The target is a PQQ-binding-like beta-propeller repeat protein from Vibrio, and the sequence used here may be a single domain of it. The binding site combines valine-rich strands and loops with a scattering of charged side chains.

Target sequence: ALPICFNGQLTSIDLQSGRPMWKRSYSSATDLATDGSRLYLVTDKDHLVAVDARSGTELWSNKKLEYRQLSAPVMINNHVVVGDSEGYLHWLNRSTGEFVAQQLIDDSGFAVSPVVTSGGYVLVTRNGDVKKLTINK

The starting design is a 92-residue minibinder: DTFKLVNKNPKKIIKVLLGDDGEELSDEVVEKFKDSFRKIFIESLNKVSGKNYPTDTEESKKAKSDKRFVNLGFATAVLKVEKEYEEYKKNQ

Predicted starting complex, target first:
């Protein structure tokens, strides 16, 4: 299945038939993240949402970061991670959507979402810094 | 412009990405993988942004400023360069 968010709708497309499997009303301009069973998205209001990939059912929604200009979500182990415009990374439990940690990286904010590498995760800040950070909580 | 922030300092990206645990990369390795990073990053952006566009058009340039495409291109380049470096080390 292929999830696409367009024109205020999150649609899952069956790749064999090209037909929608399900649709839900979400408005998002960032890339989705997926582990195969769940989809994670940041809405245009900066709500972080987890959706069941097969049914489209909302599993959780976290609205506490509303209007913080979140980056696209990335999955790191058991967490969904987003950056905000003030330079914080927010770590949420990917099963429940509850906050686990908040980490100031650089107050200029993020140019890109983090990328998980073999040695940790890499990010670029808006002031042009490049950082590699370890994944050990 | 996030494209510029990523494309402007590929040497810094390589040094941070591949040069950990106190290991200093040779200038030759930095140059090699800097070139590889830029190539993959630009190619990824062109493919995603210009699926139906010629490269280097105004439409292509406009799509390169799209954060969604820049994020994808950055991730693609980081992951491929890391894999290429691991293979390079095996052949040393």
């Amino acid at each position: 299945a292929l999830p696409i968010c367009f024109n205020g709708q999150l649609t899952s497309i069956d790749l064999q038939s090209g037909r929608p499997m399900w649709k839900r009303s979400y408005s998002s301009a960032t890339d989705l993240a997926t582990d195969g069973s769940r989809l994670y998205l940041v809405t245009d209001k900066d709500h972080l949402v987890a959706v069941d990939a097969r049914s489209g059912t909302e599993l959780w929604s976290n609205k506490k970061l509303e209007y913080r200009q979140l980056s696209a979500p990335v999955m790191i182990n058991n967490h969904v991670v987003v950056g905000d415009s003030e330079g914080y990374l927010h770590w949420l439990n990917r099963s429940t959507g509850e906050f686990v940690a908040q980490q100031l990286i650089d107050d200029s904010g993020f140019a890109v979402s983090p990328v998980v590498t073999s040695g940790g995760y890499v990010l670029v800040t808006r002031n042009g810094d490049v950082k590699k950070l370890t994944i050990n909580k | 412009d996030t494209f510029k922030l990523v494309n402007k300092n590929p040497k810094k990206i390589i040094k941070v990405l591949l040069g950990d645990d106190g290991e200093e990369l040779s200038d030759e390795v930095v140059e090699k993988f800097k070139d590889s990073f830029r190539k993959i990053f630009i190619e990824s952006l062109n493919k995603v942004s210009g699926k139906n566009y010629p490269t280097d058009t105004e439409e292509s340039k406009k799509a390169k400023s799209d954060k969604r495409f820049v994020n994808l291109g950055f991730a693609t380049a980081v992951l491929k360069v890391e894999k290429e470096y691991e293979e390079y080390k095996k052949n040393q």

Helix 1 of the binder runs from the target's A111 and R126 to the strand carrying V130, K131 and K132. Helix 4 lies across the target's V112, V115 and V124, between D31 on one side and T117 and S118 on the other. All structures here are predictions, and every binding outcome is computed from their interfaces, with nothing measured. Each mutant is made from the best design so far and compared with it.

The first mutant has two edits in helix 4, L to Q at position 79 and E to Q at position 82. L79 rests on the target's V115, while E82 touches T117 and hydrogen bonds to S118, including its backbone. The pair is predicted to diminish binding and is not kept. Both glutamines retain the old contacts, so these do not explain the loss. A polar amide may suit V115 less well than leucine, or a neutral side chain may make weaker hydrogen bonds than glutamate.

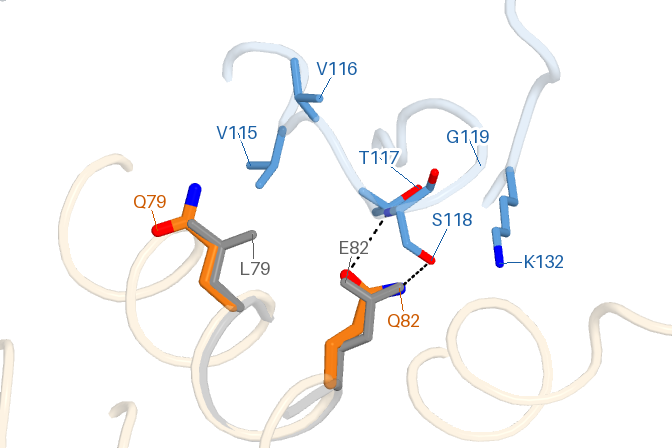
The edits at positions 79 and 82 near the target's V115, T117 and S118, with old side chains in gray, new ones in orange and target residues in blue. In every panel, a dashed line is a polar contact in that particular model; the description keeps to bonds found in a majority of the models.

In helix 1, the next edit is L to K at position 17. The leucine leans on the target's T117, and its backbone hydrogen bonds to K132. Predicted affinity decreases sharply, and the leucine stays. The mutant cannot be placed reliably on the target, so there are no new contacts to read. A positive charge is probably unwelcome in a partly nonpolar spot so close to the target's K132.

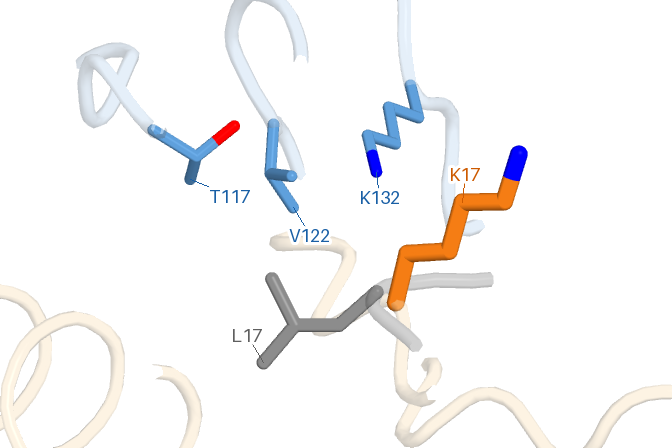
L to K at position 17, laid onto the earlier design's pose, with the target's T117, V122 and K132.

Another mutant combines V to S at position 16 with L to V at position 17. V16 lies along the target's V130, K131 and K132, next to L17 and its contact with T117. Together the edits are expected to reduce affinity, and they are dropped. S16 touches V130 and hydrogen bonds to its backbone but no longer reaches K131 or K132. V17 keeps the backbone bond to K132 and shifts from T117 to V122, while the binder's L79 picks up T117. The smaller side chains likely cover the strand less fully, though either edit could be responsible.

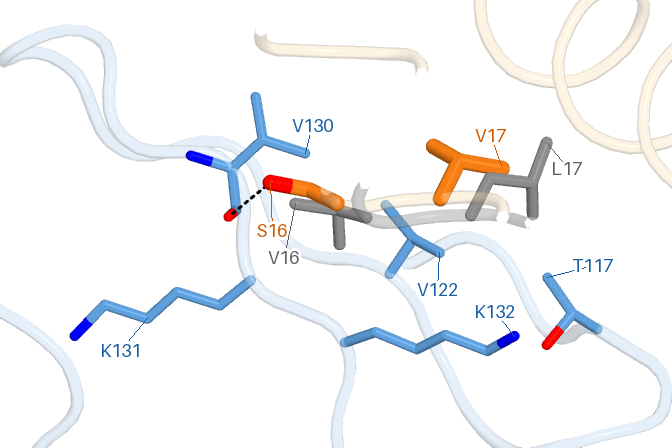
V to S at position 16 and L to V at position 17, with the target's T117, V122 and V130 to K132.

Position 16 is then edited alone, from V to W, replacing the valine that sits against the target's V130 to K132. This is predicted to diminish binding greatly and is discarded. No dependable bound arrangement emerges. The helix approaches the strand closely here, and an indole ring probably cannot fit without pushing them apart.

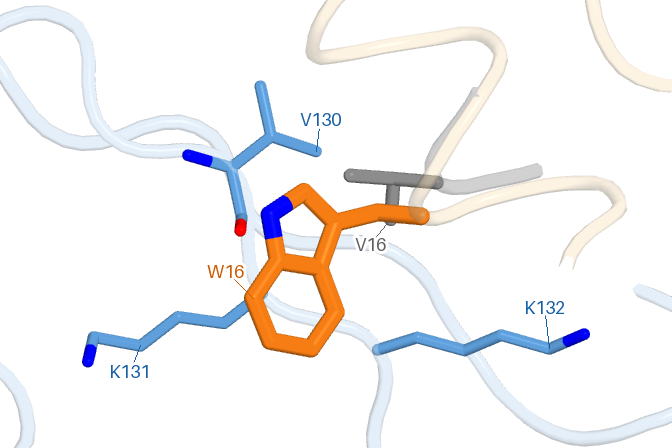
V to W at position 16 beside the target's V130, K131 and K132.

Near the start of helix 1 comes L to V at position 5, where the leucine contacts the target's A111 and R126. Predicted affinity increases, and this mutant becomes the best design so far. V5 keeps both contacts, while the binder's K12 trades its salt bridge with D129 for a hydrogen bond to the backbone of G128. The shorter side chain may let the helix settle more comfortably, although the contacts alone do not establish why.

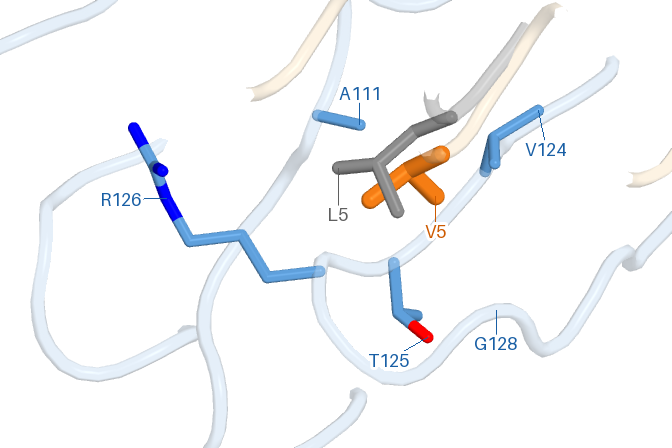
L to V at position 5, with the target's A111, R126 and G128.

With V5 in place, a mutant pairs L to F at position 17 with R to K at position 68. L17 meets the target's T117 and K132. R68, in helix 4, now lies against A29 and T30 and hydrogen bonds to the backbone of A29. The expected result is a large reduction in affinity, so neither edit is kept. F17 only grazes V122 and K132, and K68 only grazes A29 and D31. The binder's E82 also loses its packing against T117, and new hydrogen bonds from T2 to R126 and from N71 to S113 do not compensate. The ring may fit poorly, or lysine may lack the reach and hydrogen bonding of arginine; the two effects cannot be separated.

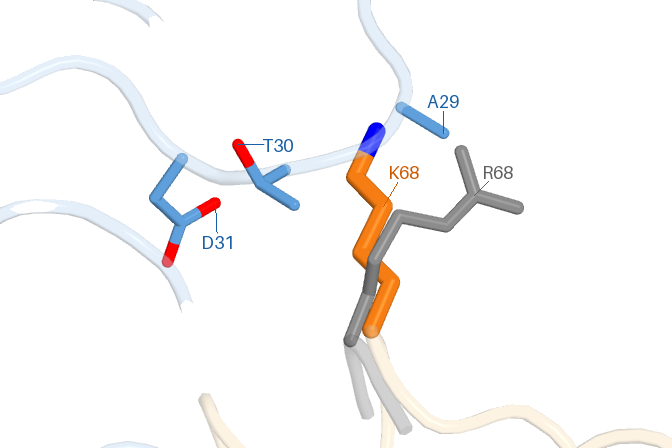
R to K at position 68 next to the target's A29, T30 and D31.

In the middle of helix 4, the edit is F to H at position 74. The phenylalanine sits among three target valines, V112, V115 and V124. Histidine is predicted to diminish binding severely and is not adopted. The modelling finds no convincing placement for this mutant. A smaller, polar ring is probably a poor match for side chains that offer it no hydrogen bonding partners.

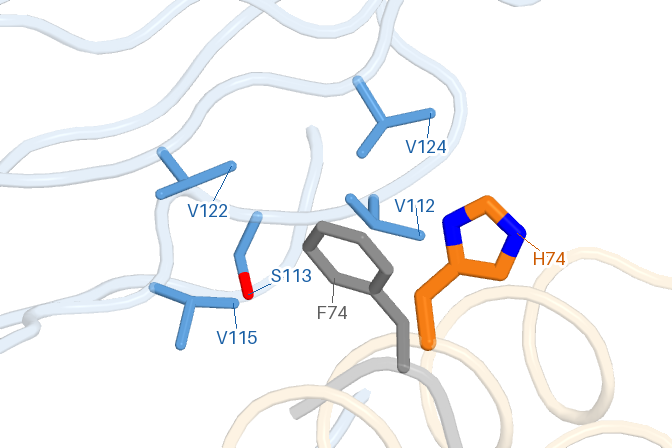
F to H at position 74 among the target's V112, V115 and V124.

The same residue, with its three valine contacts, is next changed from F to L at position 74. Predicted affinity decreases steeply, and F74 remains. Once again the position of the binder is uncertain. Since leucine is nonpolar, hydrophobicity alone seems insufficient. The two substitutions together suggest that this patch needs a side chain that is both broad and nonpolar.

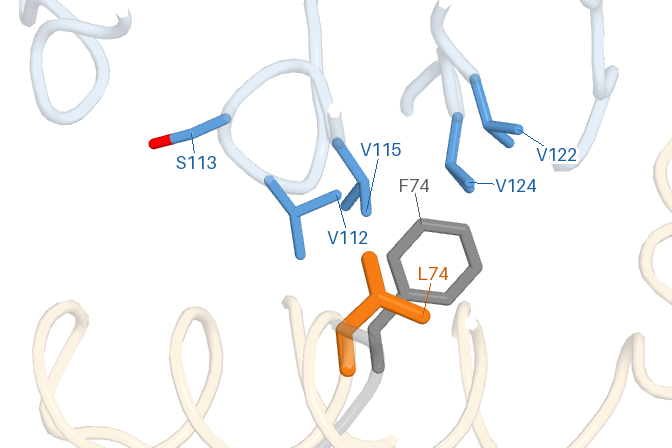
F to L at position 74, with the target's V112, V115 and V124.

Also in helix 4 is K to E at position 67, where the lysine lies close to the like charge of the target's R126. Predicted affinity is essentially unchanged, and the edit is not carried forward. E67 forms a salt bridge with R126, while the binder's R68 loses its packing against A29. That loss may offset the gain, or the charge pair may be too exposed to water to contribute much.

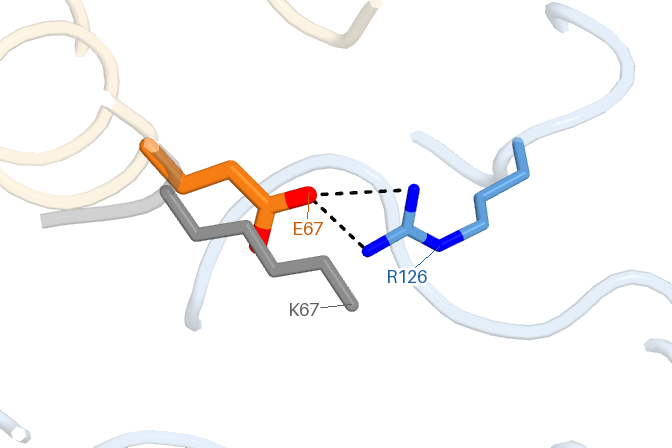
K to E at position 67 near the target's R126.

The next mutant carries D to K at position 20 and L to K at position 72. D20, in the loop after helix 1, forms a salt bridge with the target's K132, and L72 in helix 4 has no consistent target contact. The combination is predicted to boost binding, and both edits join V5 in the best design so far. K20 makes no lasting contact, whereas K72 lies against the target's D31. A positive charge beside that aspartate is a plausible source of the gain, but neither edit is tested alone. The salt bridge to K132 appears dispensable, at least in this combination.

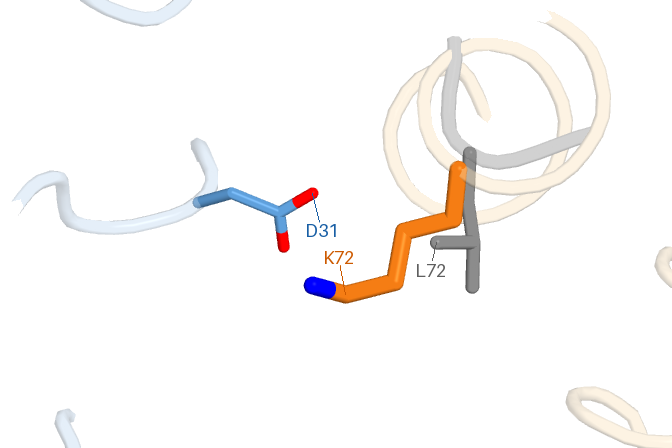
L to K at position 72 beside the target's D31.

On this new background, K to R at position 12 is paired with N to E at position 71. K12 touches the target's V130 and hydrogen bonds to the backbone of G128, and N71 hydrogen bonds to the backbone of S113. These edits are expected to reduce affinity and are left behind. R12 keeps V130 but exchanges the G128 bond for a salt bridge with D129. E71 keeps the S113 bond and adds contact with V112. Elsewhere, the binder's E82 gains packing against S118 and L17 loses T117. Placing a carboxylate near V112 and the acidic D31 may be costly, or the G128 bond may matter more than the salt bridge.

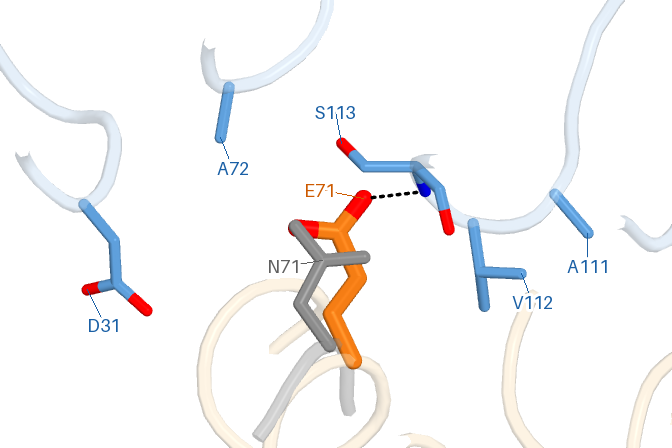
N to E at position 71, with the target's D31, V112 and S113.

At the beginning of helix 1, the edit is T to E at position 2, whose threonine touches the target's A111. No appreciable change in affinity is expected, so T2 stays. E2 keeps A111 and also reaches R126, forming a salt bridge. As at position 67, pairing with this arginine seems to add little, perhaps because water competes for both charges.

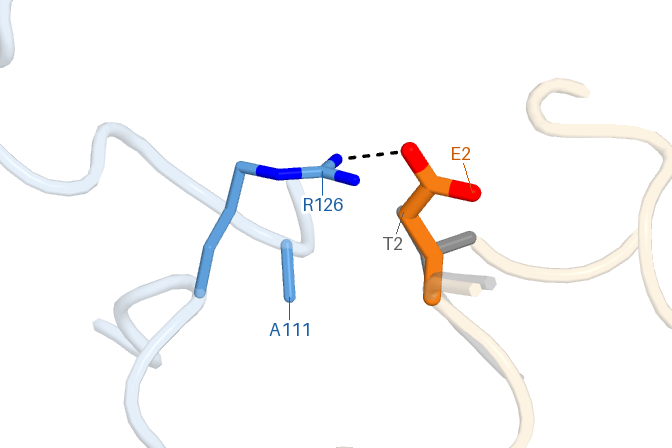
T to E at position 2 near the target's A111 and R126.

Late in helix 4 comes E to M at position 84, a glutamate with no regular target contact. Predicted affinity holds about level, and the edit is not retained. The methionine makes no such contact either, which likely explains the lack of effect.

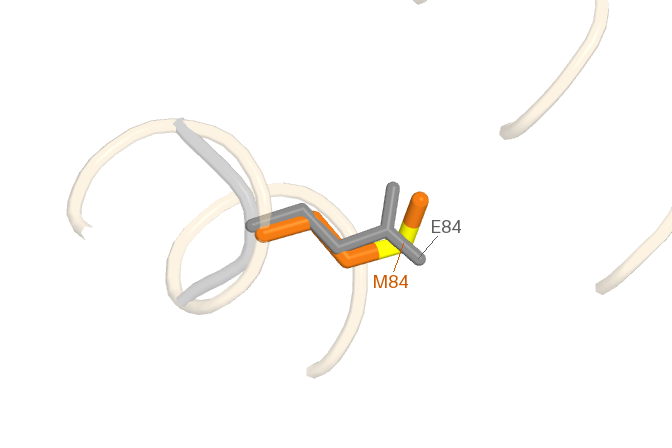
E to M at position 84, with no target residue near enough to draw.

In helix 2, D to K at position 35 reverses the charge of a residue that does not engage the target. Binding is predicted to stay much the same, and D35 is kept. The lysine also stays clear of the target, probably too distant for its charge to matter.

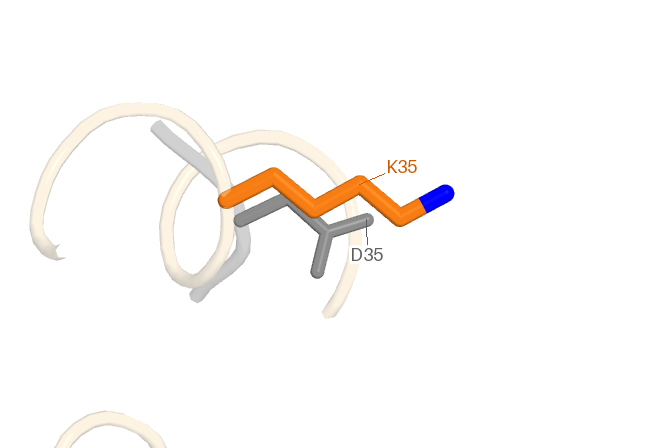
D to K at position 35, with no target residue close enough to show.

Back in helix 1, V to I at position 6 lengthens a side chain that just brushes the target's V112. Expected affinity hardly moves, and the best design so far stands. I6 makes fuller contact with V112 and reaches V124. The binder's F74 already covers both valines, so an extra methyl group may have little left to bury.

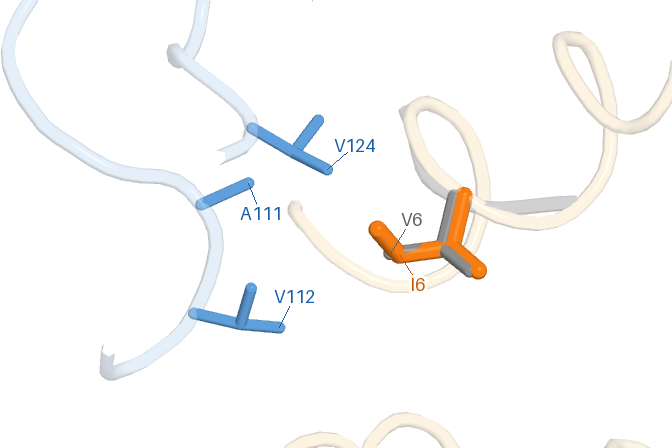
V to I at position 6, with the target's A111, V112 and V124.

A further mutant joins V to A at position 5 with L to V at position 79. V5 contacts the target's A111 and R126, and L79 rests on V115. Predicted affinity shows no real change, and the edits are not taken up. A5 keeps only R126, and V79 scarcely reaches V115. The binder's K8 now touches G128 and hydrogen bonds to the backbone of N127, while K12 loses its bond to G128. The new contacts may balance the lost ones, and both positions seem to tolerate smaller nonpolar residues when changed together.

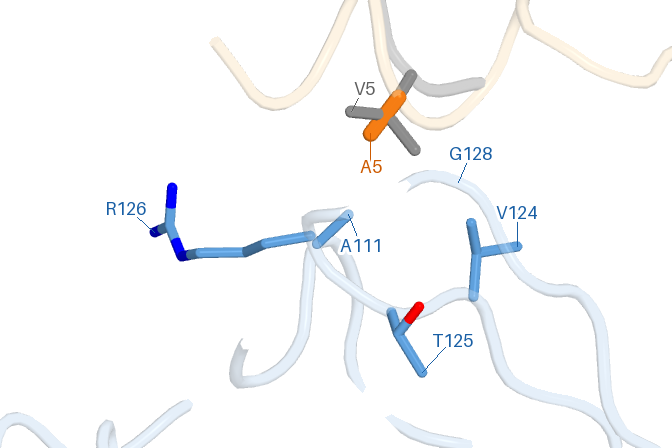
V to A at position 5, with the target's A111, R126 and G128.

The best design overall carries L to V at position 5, D to K at position 20 and L to K at position 72. It is predicted to bind more strongly than the starting design, with a confidently modelled interface in which the binder's R68 also forms a salt bridge with the target's D31.

Final sequence: DTFKVVNKNPKKIIKVLLGKDGEELSDEVVEKFKDSFRKIFIESLNKVSGKNYPTDTEESKKAKSDKRFVNKGFATAVLKVEKEYEEYKKNQ

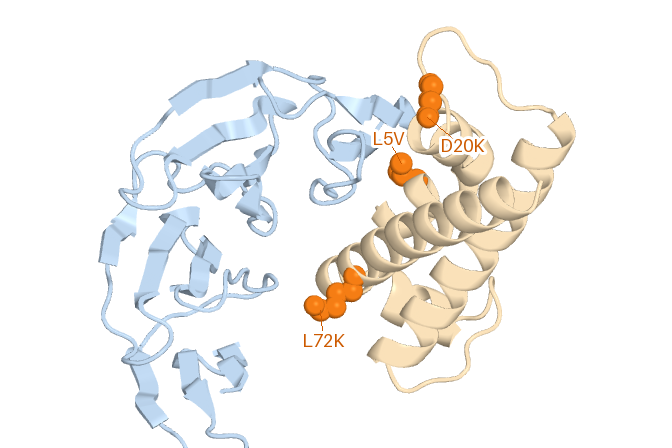
The whole final complex, with the target in pale blue, the binder in pale orange and the side chains that differ from the start as orange spheres.

For this target, the predictions favor a nonpolar center with phenylalanine at binder position 74, covering the target's V112, V115 and V124, while the binder's A75, V78 and L79 surround V115. Neither histidine nor leucine substitutes for it. Along the target's V130 to K132, they favor compact valine at position 16 and leucine at 17, with backbone hydrogen bonds to K132. Tryptophan at 16 and lysine at 17 are to be avoided, and the paired edits involving these positions also lower predicted affinity. At position 5, valine is preferred to leucine.

Around that center, the predictions favor keeping the binder's R68 and K72 near the target's D31, along with the hydrogen bonds from K12 to G128, N71 to S113 and E82 to S118, although the evidence for each comes from paired edits. Extra salt bridges to R126, added bulk at position 6 and the edits away from the interface bring no predicted gain.